# Fitting a helical minibinder to glutamyl-tRNA amidotransferase

A helical surface that mixes leucine, valine and methionine with charged side chains poses a double problem: a binder has to cover the nonpolar patches while leaving the neighbouring charges either paired or in water. Here that surface belonged to glutamyl-tRNA amidotransferase from an unclassified Sphingomonas, possibly one domain of the protein, and the binder was a 92-residue miniprotein. Every structure and outcome below reflects a computed view of the interface, not a laboratory measurement.

Target sequence: MAIIIDITDKLTLLRRARRLAKDVQRSQLRMAQGLLQATEDEVKRQMQVLCDQEAGKDEVDAAIEIMPLLTKLLLQRREKLGRLEAEFLGNPYGDVEEE

Starting binder: DSEWLLKRLIAALQAFMAFVAPYLPADSRKEILKSYTDEAQKLIEESDPEDRARLQKILDSALESAKEIMKEAIEARIKSGRSREEVEEEEE

The two are predicted to dock like this:
């Protein structure tokens, strides 16, 4: 929108790019938080099935089958969120790479 | 049967190691792991003698996997900036 009127100012374009990058980082952080929460909820639900003495055999069998995959996914999503949080906080990590 | 109950117990242990253990003091993790191990040993002792060696193999493999899951979960927590404050609150 504003870029049609005056595109010659490199500093203005750099400031806009920086702001857009920050907005993208916020969106990625919120999505990773939501995915991690959903995964945690599913692990909790399946763990409740495993601990319920009155749970049906089919429910328990399904929980046994899926739990290794869920725990692996949980760990992956925790690591992803940690990287995104570090990047957003401006830590001296290598996540602020020259484009 | 004993194998089914053992696999059920193992799945719960995996969830505990990935989900809960990284946020507990080491003594609490050790106590709970011992509780799971003791129950699993009871299941094996109650099984038919011809199955015990096989079931023991299943348990031994599962305990090794659970220790690796816990190690990975603790490392992931430490790498996360969010969990650093929680680690400090775990009173050494």

Each candidate was made from, and compared with, the best design so far, called the reference. All changes were to the binder.

## Helix 1 and the far end of helix 3

The first candidate carried R8A/A12I. Binder R8 had hydrogen-bonded to the backbone of target L50 and D52 and lain against L50, V60 and I64, while binder A12 also touched target L50. The predicted grip was greatly loosened, and no reliable pose emerged. Lost hydrogen bonds or crowding by isoleucine could each have been responsible.

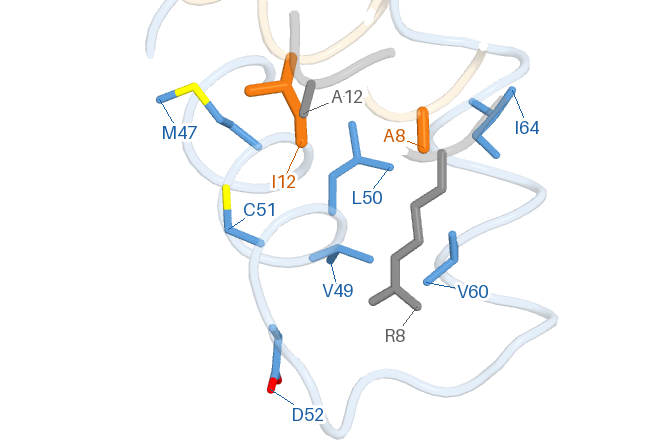
R8A/A12I near target L50, D52, V60 and I64, with old side chains gray, new ones orange and target residues blue. Dashes in these pictures mark polar contacts in a single prediction; the discussion ignores those that don't recur across predictions.

R82K/R84P replaced two helix 3 arginines that had no stable contact with the target. Between reference and candidate, neither was the better predicted binder. The new residues also stayed unengaged, which probably explained the tolerance.

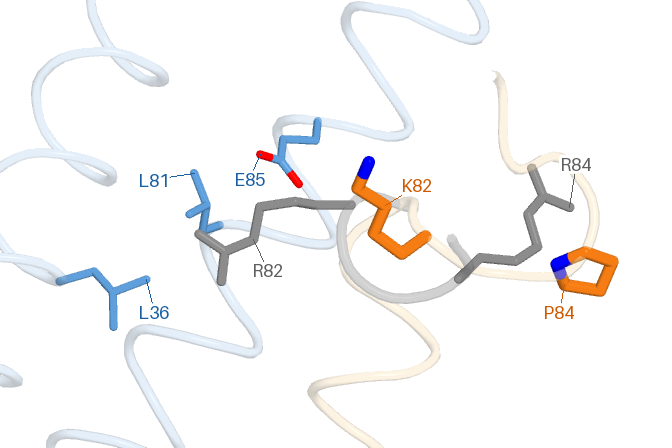
R82K/R84P with target L36, L81 and E85.

F19D removed a ring that had rested against target E40, V43 and L74. With it in place, predicted binding was far weaker than for the reference. The binder could not be placed with confidence. Aspartate probably left nonpolar surface uncovered and brought a like charge toward target E40.

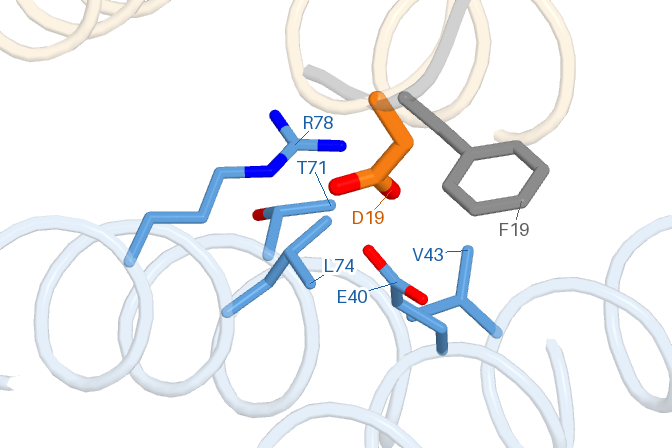
F19D laid onto the earlier design's pose, near target E40, V43 and L74.

As for R82K alone, at a position with no lasting target contact, the binder was predicted to bind about as well as before. The lysine found no partner either. Binder K79 gained a salt bridge to target E79 and binder A12 lost touch with target L50, with no evident net effect.

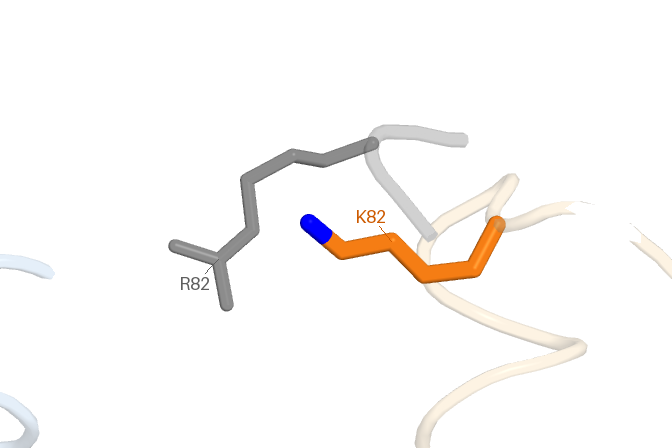
R82K, with the old binder laid onto the new pose and no target residue close enough to draw.

R8N/A12L changed both the arginine that bonded to the target backbone and the alanine beside target L50. The modelled grip was much loosened, leaving no dependable pose. Asparagine may have been too short to replace arginine, or leucine too large for the alanine's space. As with R8A/A12I, the two effects could not be separated.

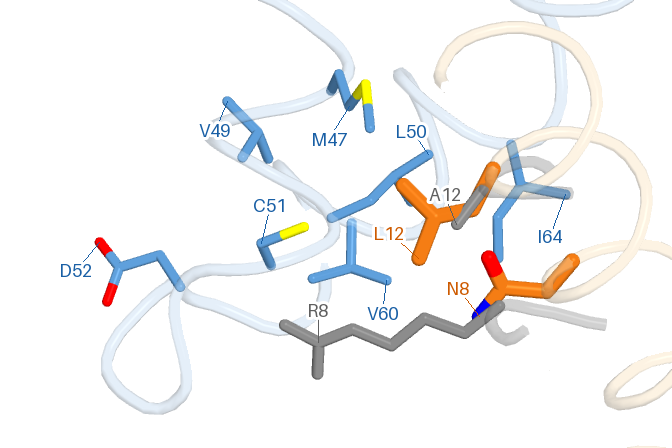
R8N/A12L near target L50, D52, V60 and I64.

R82E reversed the charge of the unengaged arginine. The prediction preferred neither candidate nor reference. Glutamate made no steady contact, and binder A12 again slipped from target L50. Charge at position 82 seemed to matter little.

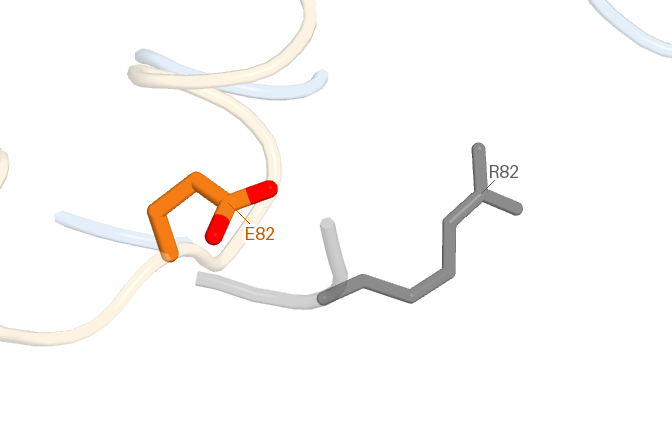
R82E, with the old binder laid onto the new pose and no target residue within drawing range.

## The contact face of helix 1 and its surroundings

A11V enlarged an alanine nestled among target L50, I64 and M67. With valine in place, computed binding was weaker than for the reference. Valine touched the same residues, and binder F19 gained a backbone hydrogen bond to target R78, so the contacts alone did not explain the loss. A branched side chain may have fitted the space, or the helix, less comfortably.

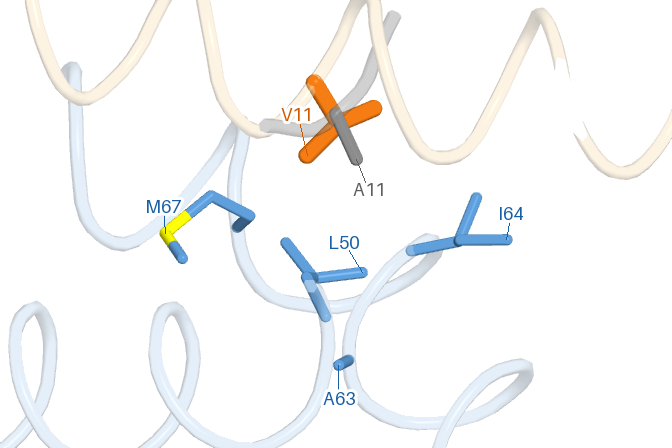
A11V among target L50, A63, I64 and M67.

K7Y/F19I changed a lysine that grazed target I64 and the ring beside target E40, V43 and L74. The binder ended up binding far worse in the prediction, with its placement uncertain. Isoleucine may have lacked the ring's reach, although K7Y could also have contributed.

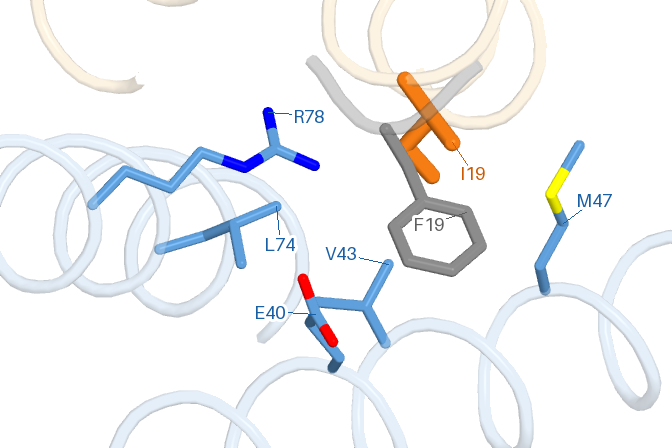
F19I laid onto the earlier design's pose, near target E40, V43 and L74.

A12P/R82Y altered the alanine touching target L50, along with the unengaged arginine. The expected grip was sharply loosened, and no convincing pose remained. Proline lacks the backbone NH that a helix needs, making A12P the likelier cause, though it was not tested alone.

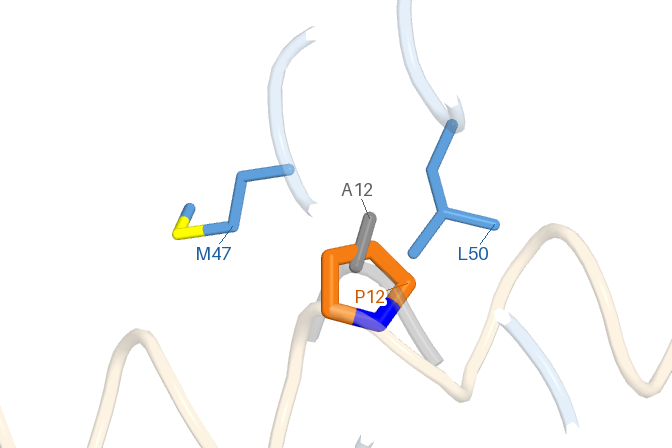
A12P beside target M47 and L50.

A18L/R82Q changed that same arginine and an alanine that touched target T71 and made a backbone hydrogen bond to target R78. Of the two designs, the reference was the better predicted binder. The candidate had no well-defined pose, perhaps because leucine kept helix 1 from approaching closely.

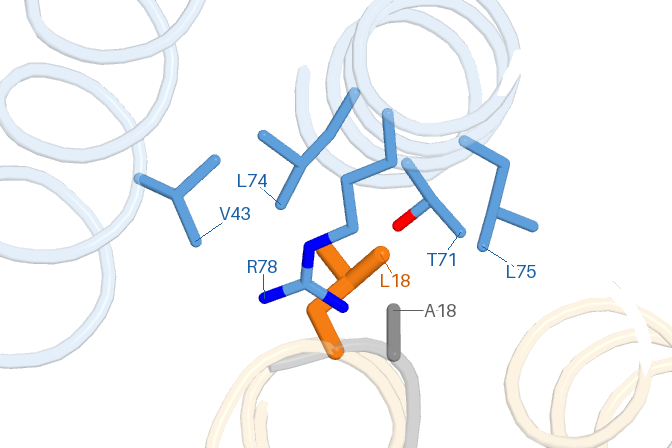
A18L near target T71, L74, L75 and R78.

K79R exchanged a helix 3 lysine that had no consistent target contact in the reference. With arginine there, predicted binding was about the same. It only brushed target E79, apparently too lightly to matter.

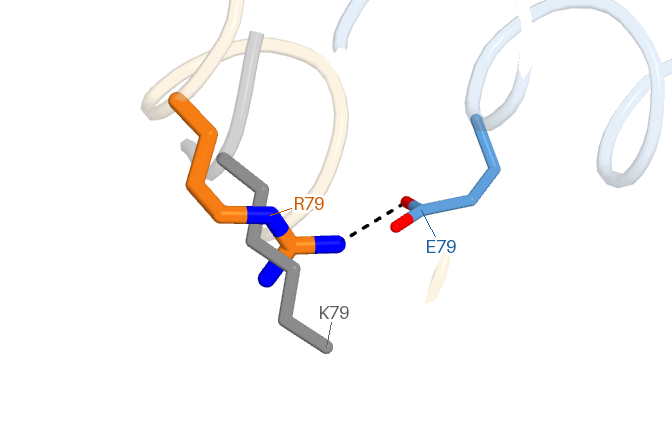
K79R beside target E79.

A11G removed the methyl group lying among target L50, I64 and M67. The binder was computed to bind far worse and had no trustworthy pose. Glycine probably gave up both packing and helix stability. Together with A11V, this suggested that alanine was a close fit.

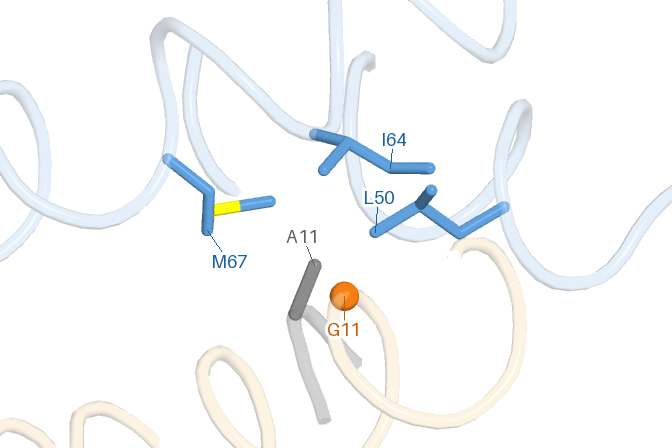
A11G among target L50, I64 and M67.

W4F replaced a tryptophan that leaned on target V60 and hydrogen-bonded to target D61. The predicted grip was loosened, and the pose became uncertain. Phenylalanine is smaller and has no ring NH to donate, and either difference could have mattered.

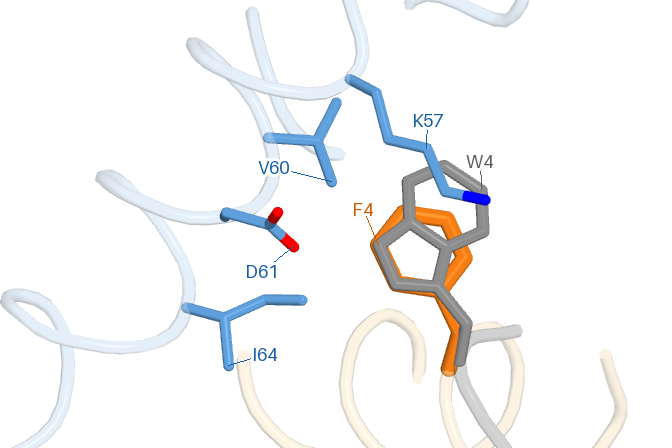
W4F near target K57, V60, D61 and I64.

F19Y added a hydroxyl to the ring beside target E40, V43 and L74. Of the two designs, the candidate was the better predicted binder, and it became the reference. Y19 lay against target E40 and K44. Tyrosine plausibly suited this charged edge by keeping the ring and adding a polar tip, although no hydrogen bond from the hydroxyl was seen.

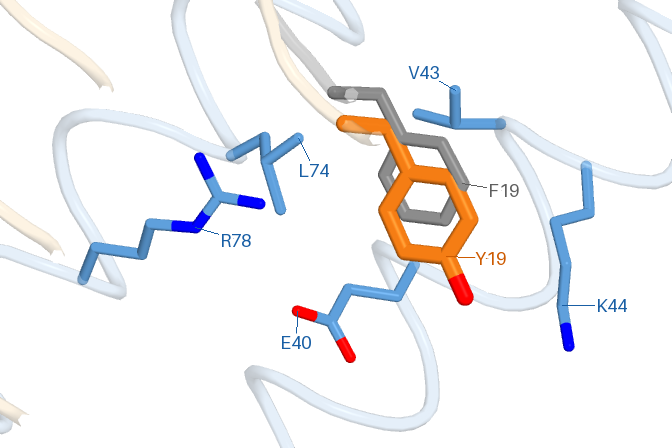
F19Y near target E40, V43, K44 and L74.

A18L was then made alone on the Y19 reference, replacing the alanine that met target T71 and R78. With leucine in place, modelled binding was far weaker, and no pose was reliable. This isolated A18L and supported the idea that position 18 had little room.

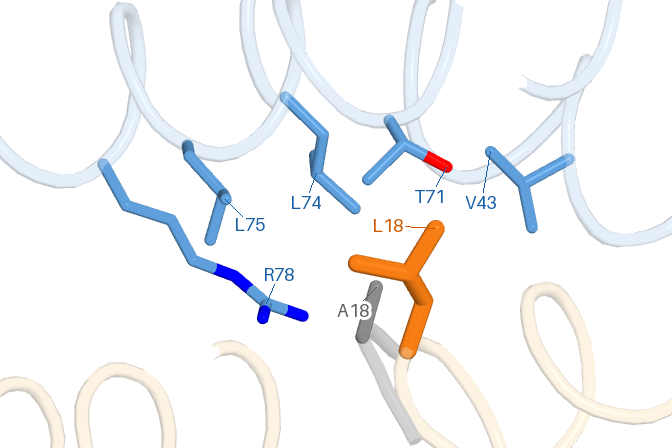
A18L with target V43, T71, L74 and R78.

Y19F/P22K took the hydroxyl off the ring beside target E40 and K44 and replaced a loop proline that skimmed target R78. The binder ended up with worse predicted binding. F19 kept both neighbours and made a backbone hydrogen bond to target R78, but K22 pressed its positive charge close to that arginine, and binder S80 lost its hydrogen bond to target E85. Repulsion and the missing hydroxyl may both have counted.

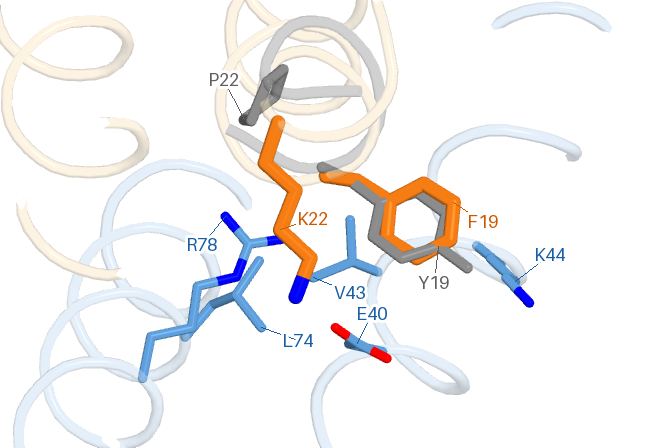
Y19F/P22K near target E40, K44 and R78.

## Helix 3 and the middle of helix 1

A76I enlarged a helix 3 alanine that touched target R78. The predicted grip was tightened, and the change was carried forward with F19Y. I76 spanned target L75, R78 and E79, while binder K7 settled against target I64 and binder S80 lost its bond to target E85. Isoleucine probably filled spare room over the leucine and the nonpolar stems of the charged residues.

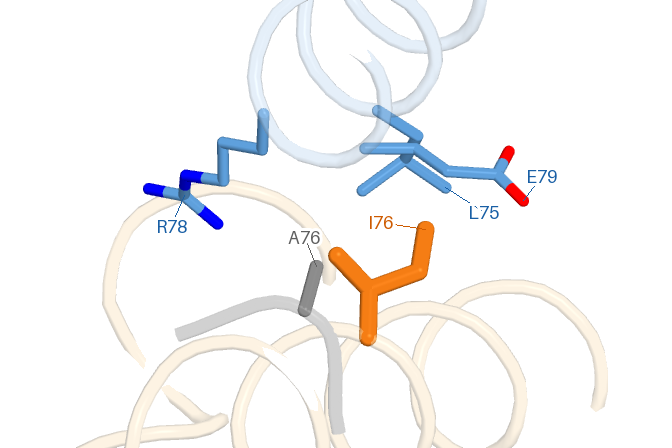
A76I against target L75, R78 and E79.

A15G/S80N changed an alanine resting on target M47 and M67 and a serine that only just reached target R78 and G82. The candidate was predicted to bind better than the reference, and both changes were kept. G15 lightly touched target M47, M67 and T71, while N80 hydrogen-bonded to the backbone of target R78. Binder A73 met target L75, and binder K79 formed a salt bridge with target E79. Binder A11 and V87 lost contact with target M67 and E85, respectively. The new hydrogen bond or a reseating around glycine may have helped, but neither change was isolated.

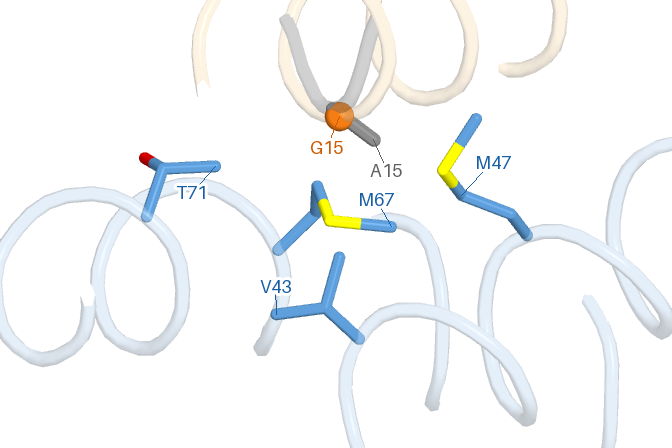
A15G near target V43, M47, M67 and T71.

## The whole interface

The best design carried A15G/F19Y/A76I/S80N. It was predicted to bind far better than the starting binder, with a confidently modelled interface.

Final binder: DSEWLLKRLIAALQGFMAYVAPYLPADSRKEILKSYTDEAQKLIEESDPEDRARLQKILDSALESAKEIMKEAIEIRIKNGRSREEVEEEEE

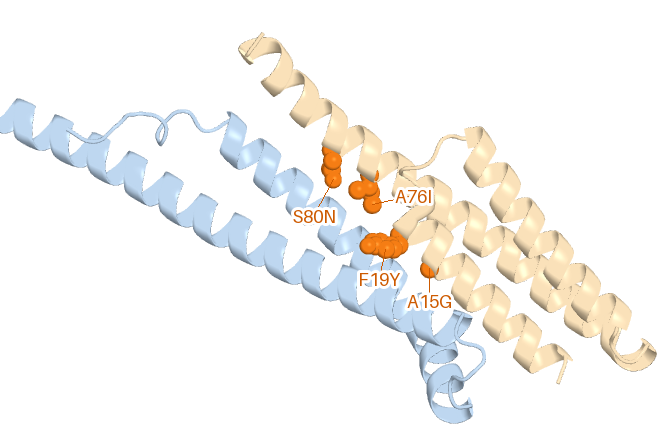
The final complex, with the target pale blue, the binder pale orange and side chains that differ from the start as orange spheres.

On binder helix 1, the predictions favored large anchors around small residues. W4 covered target K57 and V60 and bonded to target D61, while R8 reached the backbone of target V49, L50 and D52. Position 19 did best with tyrosine, which finally lay between target E40, V43, K44 and L74. Alanine was preferred at 11 and 18. Alanine at 12 and glycine at 15 fitted the same pattern, although these positions, like 8, were only changed in pairs.

On helix 3, the predictions favored a larger nonpolar side chain at 76, against target L75, R78 and E79. Polar contacts accompanied it, from binder K79, N80 and R84 to target E79, R78 and E85, respectively. Position 82 tolerated either charge. The predictions argued against shrinking the anchors, losing the ring at 19, adding bulk at 11 or 18, or putting glycine at 11. Less directly, they also disfavored bulk or proline at 12 and a positive charge at 22, next to target R78.